The target is a DUF427 domain-containing protein from an unclassified Marinomonas, possibly a single domain of it: MLKKAPGFIDNPLHKIVITPSNTTAKVSYEGHVIAMSSHLLILDEAGLSKVVYIPVKDIKMSLLAENQHKTYCPYKGHASYWSLMLEKKTIENLAWGYKSPFLECESLINHLAFYQNKVEIELIG

The starting binder is a nanobody (VHH) of 125 residues: DVQLVESGGGLVQPGGSLRLSCAASGRTSSIYTMGWFRQAPGKAREFVVAIDRFGNTQDAVSLEGRFTISRDNAKNTVYLQINSLRPEDTAVYYCASLMSGHGSIDTDESNVDYWGQGTLVTVSS

Backbone model:
Amino acid sequence: MLKKAPGFIDNPLHKIVITPSNTTAKVSYEGHVIAMSSHLLILDEAGLSKVVYIPVKDIKMSLLAENQHKTYCPYKGHASYWSLMLEKKTIENLAWGYKSPFLECESLINHLAFYQNKVEIELIG
Amino acid sequence: DVQLVESGGGLVQPGGSLRLSCAASGRTSSIYTMGWFRQAPGKAREFVVAIDRFGNTQDAVSLEGRFTISRDNAKNTVYLQINSLRPEDTAVYYCASLMSGHGSIDTDESNVDYWGQGTLVTVSS
Repeated sequence: MLKKAPGFIDNPLHKIVITPSNTTAKVSYEGHVIAMSSHLLILDEAGLSKVVYIPVKDIKMSLLAENQHKTYCPYKGHASYWSLMLEKKTIENLAWGYKSPFLECESLINHLAFYQNKVEIELIG
Repeated sequence: DVQLVESGGGLVQPGGSLRLSCAASGRTSSIYTMGWFRQAPGKAREFVVAIDRFGNTQDAVSLEGRFTISRDNAKNTVYLQINSLRPEDTAVYYCASLMSGHGSIDTDESNVDYWGQGTLVTVSS
């Protein structure tokens, strides 16, 4: 049972809208394809730049390793982080996801998003 | 681009207080999070405190609430109030900004987009 987000008690006008999209996203790092999906969730939060969430089933999870880094959002919950593990380098904490998001963001379960400054994200129309 | 300029460092006695400032310029409307890290002599750089564009704050638990962040949006400036200073607070304090808006305050320095030059705080009897 997911809990309600406490942030909306203090800030009831804070807005999060999560919308499905059939646009294809390709995530890569230096030619290594990490993810490709046409089953995206687009998160639009309070006027911030939109964030693309990709289903884990469409992510090459064998290239990723979860670590102990965590952050907290009073609207979404505790975020877990993954690093990209290549043969000669590690790109730390380039992806995040919510394993047990607050109820208002429950659709984010089993999705990851990627930092745009650490990967190449291409939207293919 | 974003430029961050710290000020307010100096020599203080144990038990004293100090206020650091960090003024942001450039593409400031795109900043999601501003905050502070510090690096004591011979130590790794560590997270201190941050504030996001919605006013949510997070501080390092080990600092026991002695470090308070506030923001003046009209001046694109954040302030770090340091109270009850101890010799172990001696460090170079760095302003940091993250441009990515994924809805949580990220305490991992590898995800910082822009750094200030640092300002030295020395606590000595």

Numbering runs sequentially along each chain and follows no antibody scheme. Every structure here is a model, and every effect on binding is calculated rather than measured.

The site spans strands and loops of the target. Binder Y32 in CDR1 and R53 and F54 in CDR2 gather around the target's loop residue L48, with F54 also meeting target H14, E45 and A46. CDR3 covers an aromatic and polar surface: its H102 lies among target Y81, W96 and Y115, and its following residues hydrogen-bond to target H69, T71, N93, Y115, N117 and K118. Each candidate is made from, and compared with, the working design, meaning the best one so far.

## Candidate 1: D106T

The CDR3 substitution D106T comes out behind in the prediction. The binder's aspartate hydrogen-bonds to target H69 and Y115 and rests against T71 and Y81. Threonine is branched and uncharged, and its single hydroxyl may be unable to serve both partners. This is an inference, since the candidate cannot be placed reliably on the target.

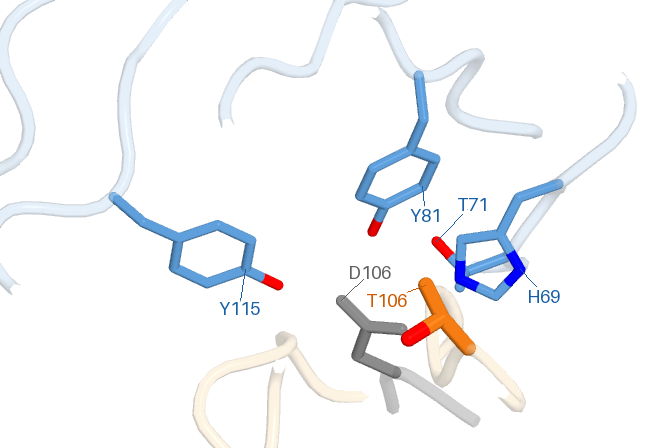
D106T overlaid on the earlier design's pose, with the old side chain gray, the new one orange, and target H69, T71, Y81 and Y115 blue. Each close-up shows one of several predicted models, with close polar atoms joined by dashes; the text counts only contacts that most of the models share.

## Candidate 2: N56Y, M99E, T107S

Combining N56Y in CDR2 with M99E and T107S in CDR3 has a negative predicted effect. The original residues are peripheral: binder N56 grazes target N11, P74 and Y75, binder T107 grazes target H69 and T71, and binder M99 has no consistent partner. The new pose is uncertain, and these light contacts neither explain the loss nor single out a substitution.

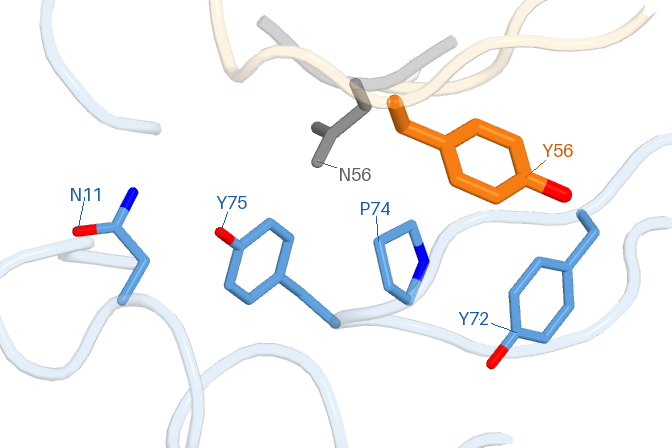
N56Y beside target N11, Y72, P74 and Y75.

## Candidate 3: I105T, D108L, N111S

With I105T, D108L and N111S in CDR3, the nanobody is predicted to bind more weakly. Binder I105 only brushes the target, but D108 sits against target H69 and N93 and hydrogen-bonds to the latter. Binder N111 links the target's N93 backbone and K118 through hydrogen bonds while leaning on Y115. Leucine cannot make side-chain hydrogen bonds and serine may fall short, although with no dependable pose the cause stays open.

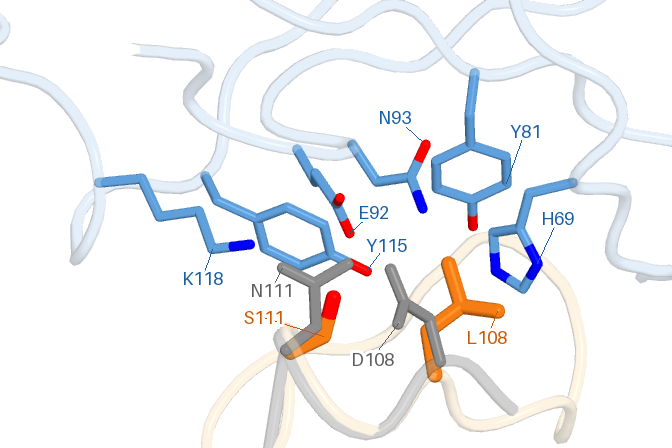
D108L and N111S overlaid on the earlier pose, with target H69, Y81, E92, N93, Y115 and K118.

## Candidate 4: S100D

S100D, in CDR3, is computed to be favorable. The serine lies against target Y115, whereas the aspartate contacts target S49 and hydrogen-bonds to it. A carboxylate reaches farther than a serine hydroxyl and is a good acceptor, which plausibly suits this polar loop residue. Binder H102 also gains packing against target Y81. The working design now carries D100.

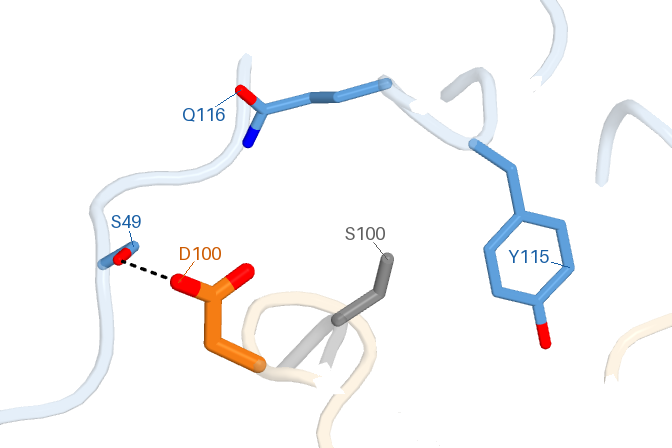
S100D with target S49, Y115 and Q116.

## Candidate 5: Y32E, D100W, D106K

Y32E in CDR1, together with D100W and D106K in CDR3, comes out far behind in the prediction. Each replaces an engaged residue: binder Y32 touches target L48, binder D100 bonds to target S49, and binder D106 bonds to target H69 and Y115. The model finds no trustworthy pose. A charge beside leucine, a bulky ring replacing an acceptor, and a charge reversal could each contribute, and their shares cannot be separated.

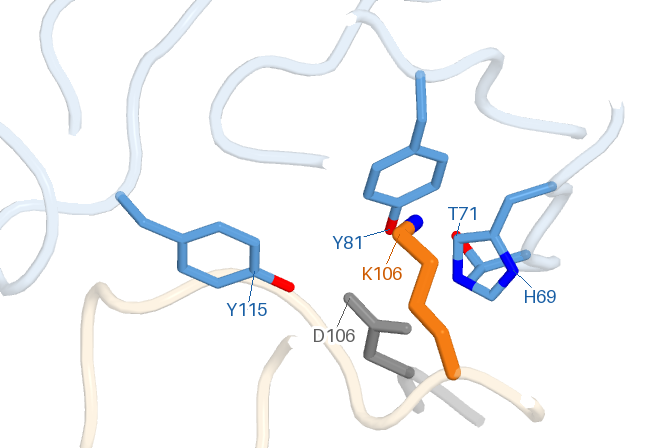
D106K overlaid on the earlier pose, with target H69, T71, Y81 and Y115.

## Candidate 6: S104Y

The predicted effect of S104Y in CDR3 is strongly negative. In the working design, this serine hydrogen-bonds to target Y98, having partnered target T71 at the start. Tyrosine keeps a hydroxyl but carries it beyond a large, rigid ring. The position may lack room for that, though the candidate's placement is too uncertain to show a clash.

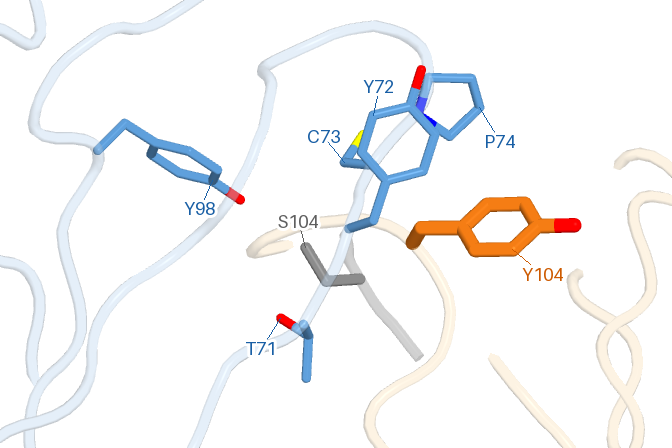
S104Y among target T71, Y72, C73, P74 and Y98.

## Candidate 7: N111L

N111L, also in CDR3, is predicted to bind much more weakly. The asparagine bonds to the target's N93 backbone and K118 and lies against Y115. Leucine has a similar size and shape but neither donates nor accepts side-chain hydrogen bonds. No reliable pose emerges, yet the comparison suggests that filling this space is not enough without the polar amide.

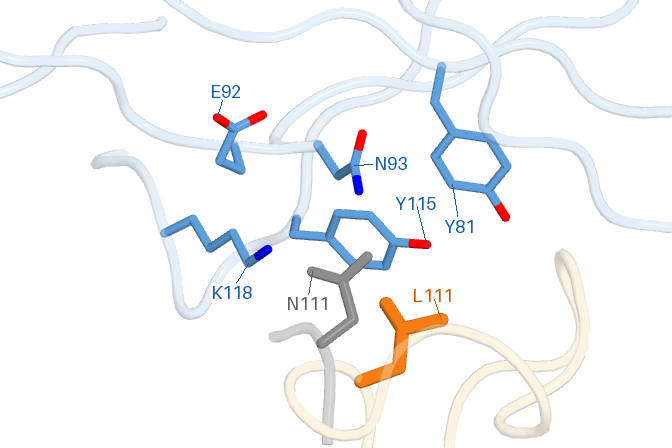
N111L with target Y81, E92, N93, Y115 and K118.

## Candidate 8: N56Y

On its own, the CDR2 substitution N56Y comes out ahead in the prediction. The asparagine by now rests on target P74, and tyrosine keeps that contact while adding target Y72. Aromatic rings stack well against proline and other rings, which may outweigh the packing lost between binder D108 and target N93. Y56 joins the working design.

This points to M99E or T107S as the likelier trouble in candidate 2, although that candidate also lacked S100D. A combination can conceal a useful substitution.

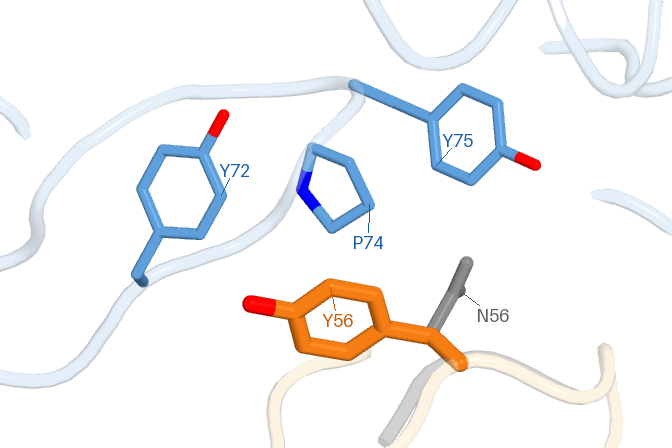
N56Y with target Y72, P74 and Y75.

## Candidate 9: N111M

N111M in CDR3 is computed to be highly unfavorable. Methionine is flexible enough that it might settle against target Y115, but it cannot reproduce the amide's bonds to the target's N93 backbone and K118. As with leucine, the complex is poorly defined, and missing polar contacts are the simplest explanation for both.

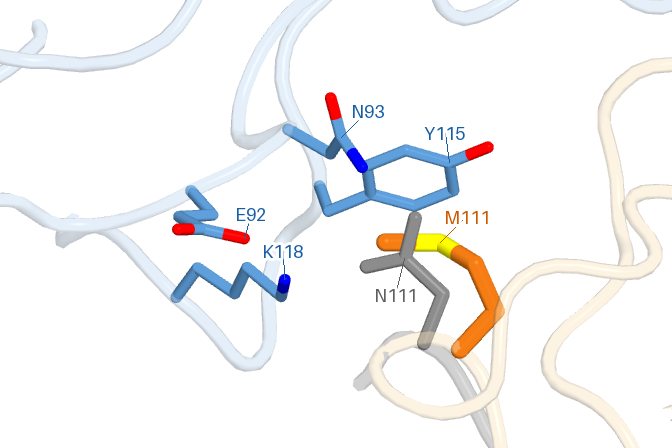
N111M with target E92, N93, Y115 and K118.

## Candidate 10: F54Y

In CDR2, F54Y has a large negative predicted effect. The phenylalanine nestles against target H14, A46 and L48, and tyrosine adds only a hydroxyl at the ring's tip. That group may crowd the patch or be buried without a partner; no firm pose is available to decide. Even a conservative substitution can be costly at a packed position.

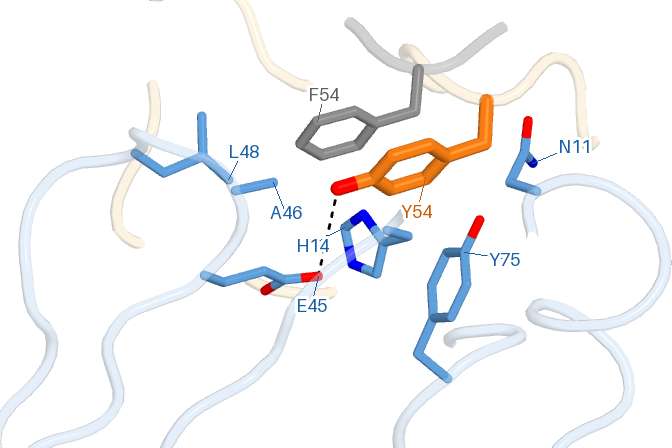
F54Y with target N11, H14, E45, A46, L48 and Y75.

## Candidate 11: F54D

F54D, at the same CDR2 position, falls far behind in the prediction. The aspartate touches target N11 and hydrogen-bonds to H14 and Y75. However, the ring's packing on target H14, A46 and L48 disappears, as does the bond from binder D113 to target N117. The new bonds apparently cannot repay those losses, perhaps because a carboxylate must give up water to form them.

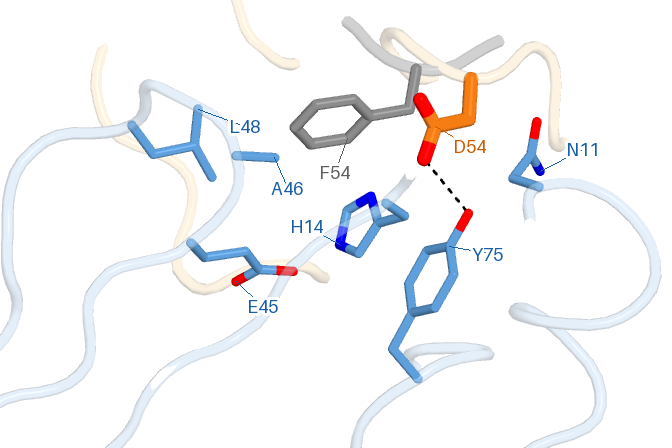
F54D with target N11, H14, E45, A46, L48 and Y75.

## Candidate 12: Y32Q

With Y32Q in CDR1, the nanobody is predicted to bind more tightly. Glutamine lies against target L48 just as tyrosine does, so this contact does not require a ring. The visible gains are in CDR3, where binder D106 picks up packing with target Y81 and binder D108 with target N93. The nanobody may sit a little differently, but the local contact does not explain the improvement. Q32 is carried forward.

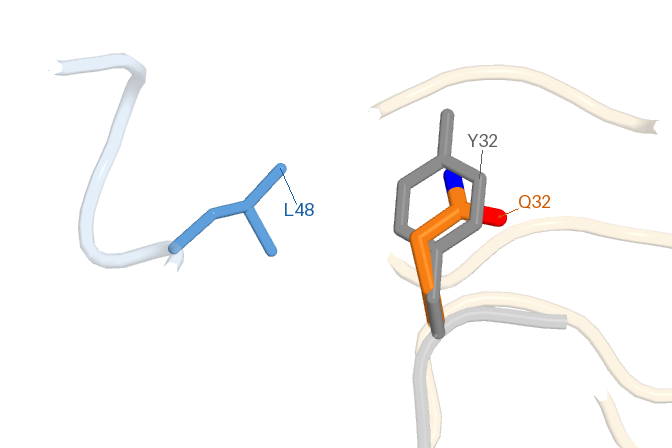
Y32Q beside target L48.

## Candidate 13: Q58L

The CDR2 substitution Q58L is computed to be strongly unfavorable. Glutamine only skims target Y72, and leucine finds no stable contact. Elsewhere, binder H102 and D106 both lose packing against target Y81, while H102 gains a hydrogen bond to target Y115. An indirect disturbance of CDR3 is possible, but these changes hardly account for so large a loss.

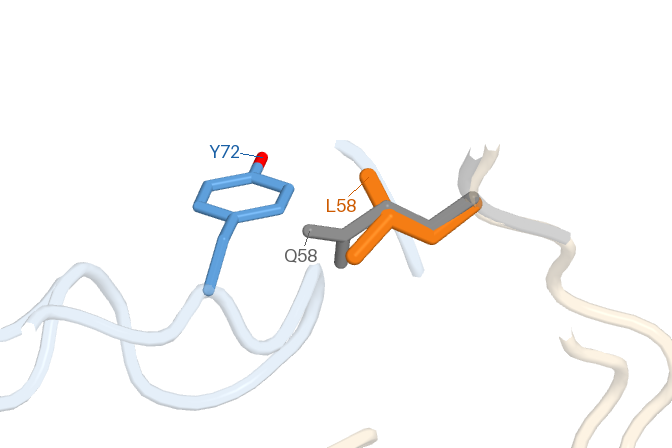
Q58L beside target Y72.

## Candidate 14: N111M

N111M is tried again, now alongside binder Q32, and comes out far behind in the prediction. The amide that bonds to the target's N93 backbone and K118 is removed, and again no convincing pose results. Seeing this in two backgrounds strengthens the case that the position needs its polar contacts.

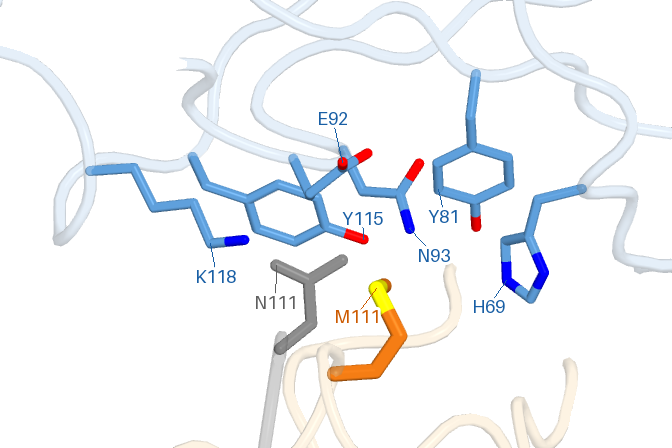
N111M with target H69, Y81, E92, N93, Y115 and K118.

## Candidate 15: Q32F

Q32F in CDR1 leaves predicted binding essentially unchanged. Phenylalanine takes over glutamine's contact with target L48, while binder D106 loses its packing on target Y81. A nonpolar ring is a natural neighbor for leucine, yet it brings no net advantage here. The working design keeps Q32.

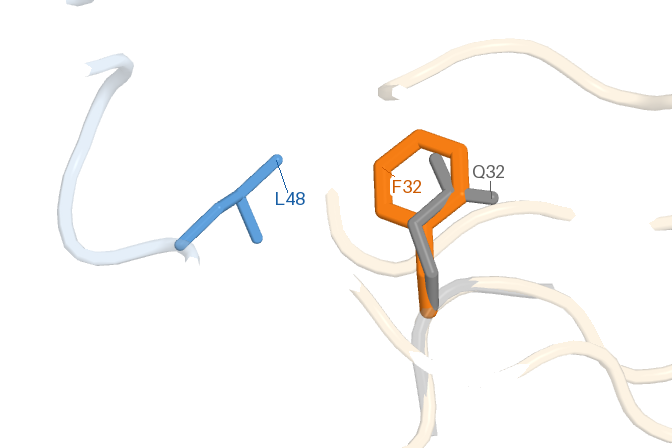
Q32F beside target L48.

## Candidate 16: Q32F, T33S, L98Q

When Q32F and T33S in CDR1 are combined with L98Q in CDR3, the predicted effect is positive. Binder F32 maintains the contact with target L48, and position 33 has no lasting target contact before or after. Binder Q98 just reaches target Y115, where leucine had no regular partner, and binder H102 gains a hydrogen bond to target W96.

Since Q32F alone is neutral, the gain presumably involves T33S, L98Q or an interplay among the substitutions, perhaps through the shape of the loops. All three enter the working design.

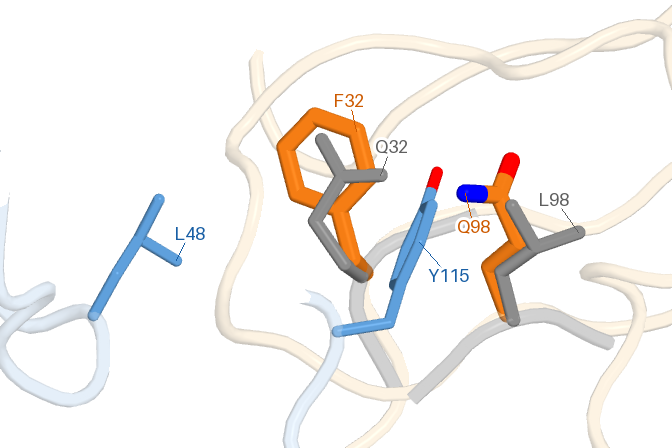
Q32F and L98Q with target L48 and Y115.

## Candidate 17: S104I

S104I in CDR3 is predicted to weaken binding. The serine now hydrogen-bonds to the backbone of target Y72, and isoleucine trades that for packing against target T71 and C73. Binder H102 and D106 gain bonds to target Y98 and Y81 respectively, but the backbone of binder G103 loses its bond to target K76. Together with S104Y, this suggests that a small polar residue best fits this stretch of the loop, and serine stays.

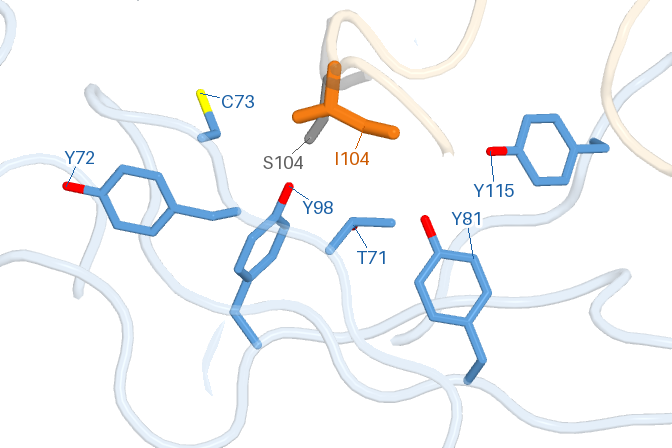
S104I with target T71, Y72, C73, Y81, Y98 and Y115.

## The resulting design

Candidate 16 is the best overall. It carries Y32F, T33S, N56Y, L98Q and S100D relative to the starting nanobody, comes out far ahead of it in the prediction, and has a confidently modelled interface.

Its sequence is: DVQLVESGGGLVQPGGSLRLSCAASGRTSSIFSMGWFRQAPGKAREFVVAIDRFGYTQDAVSLEGRFTISRDNAKNTVYLQINSLRPEDTAVYYCASQMDGHGSIDTDESNVDYWGQGTLVTVSS

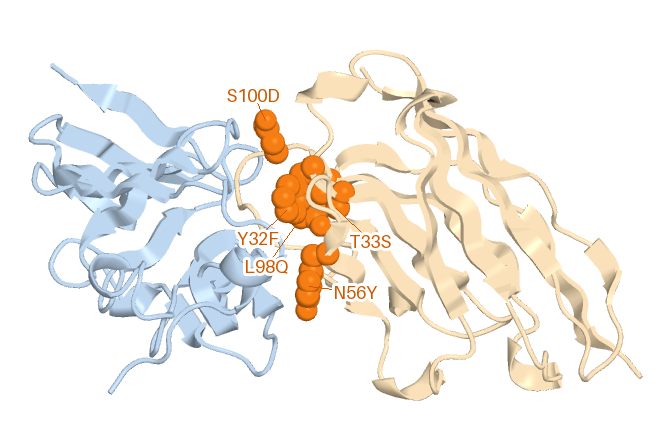
The whole final complex, with the target pale blue, the binder pale orange, and side chains that differ from the start as orange spheres.

## What this target wants from a binder

The predictions favor packing from CDR1 and CDR2. Binder F54 covers target H14, A46 and L48, and phenylalanine is strongly preferred there to tyrosine or aspartate. Binder R53 and position 32 also flank target L48, with glutamine and phenylalanine serving about equally at 32. At binder position 56, tyrosine offers a broad face to target Y72 and P74.

In CDR3, they favor well-placed polar side chains: aspartate at 100 for target S49, a small serine at 104 near the target's Y72 backbone, aspartate at 106 for target H69 and Y115, and asparagine at 111 for the target's N93 backbone and K118. Binder H102 sits among target Y81, W96 and Y115, and binder G103, D108, S110 and D113 add further hydrogen bonds, though none of these is tested by a substitution of its own.

The predictions argue against nonpolar replacements for binder N111, bulk at S104, loss of the D106 carboxylate and polar groups at F54. They also disfavor leucine at Q58, so a position with little direct contact should not be assumed free to change.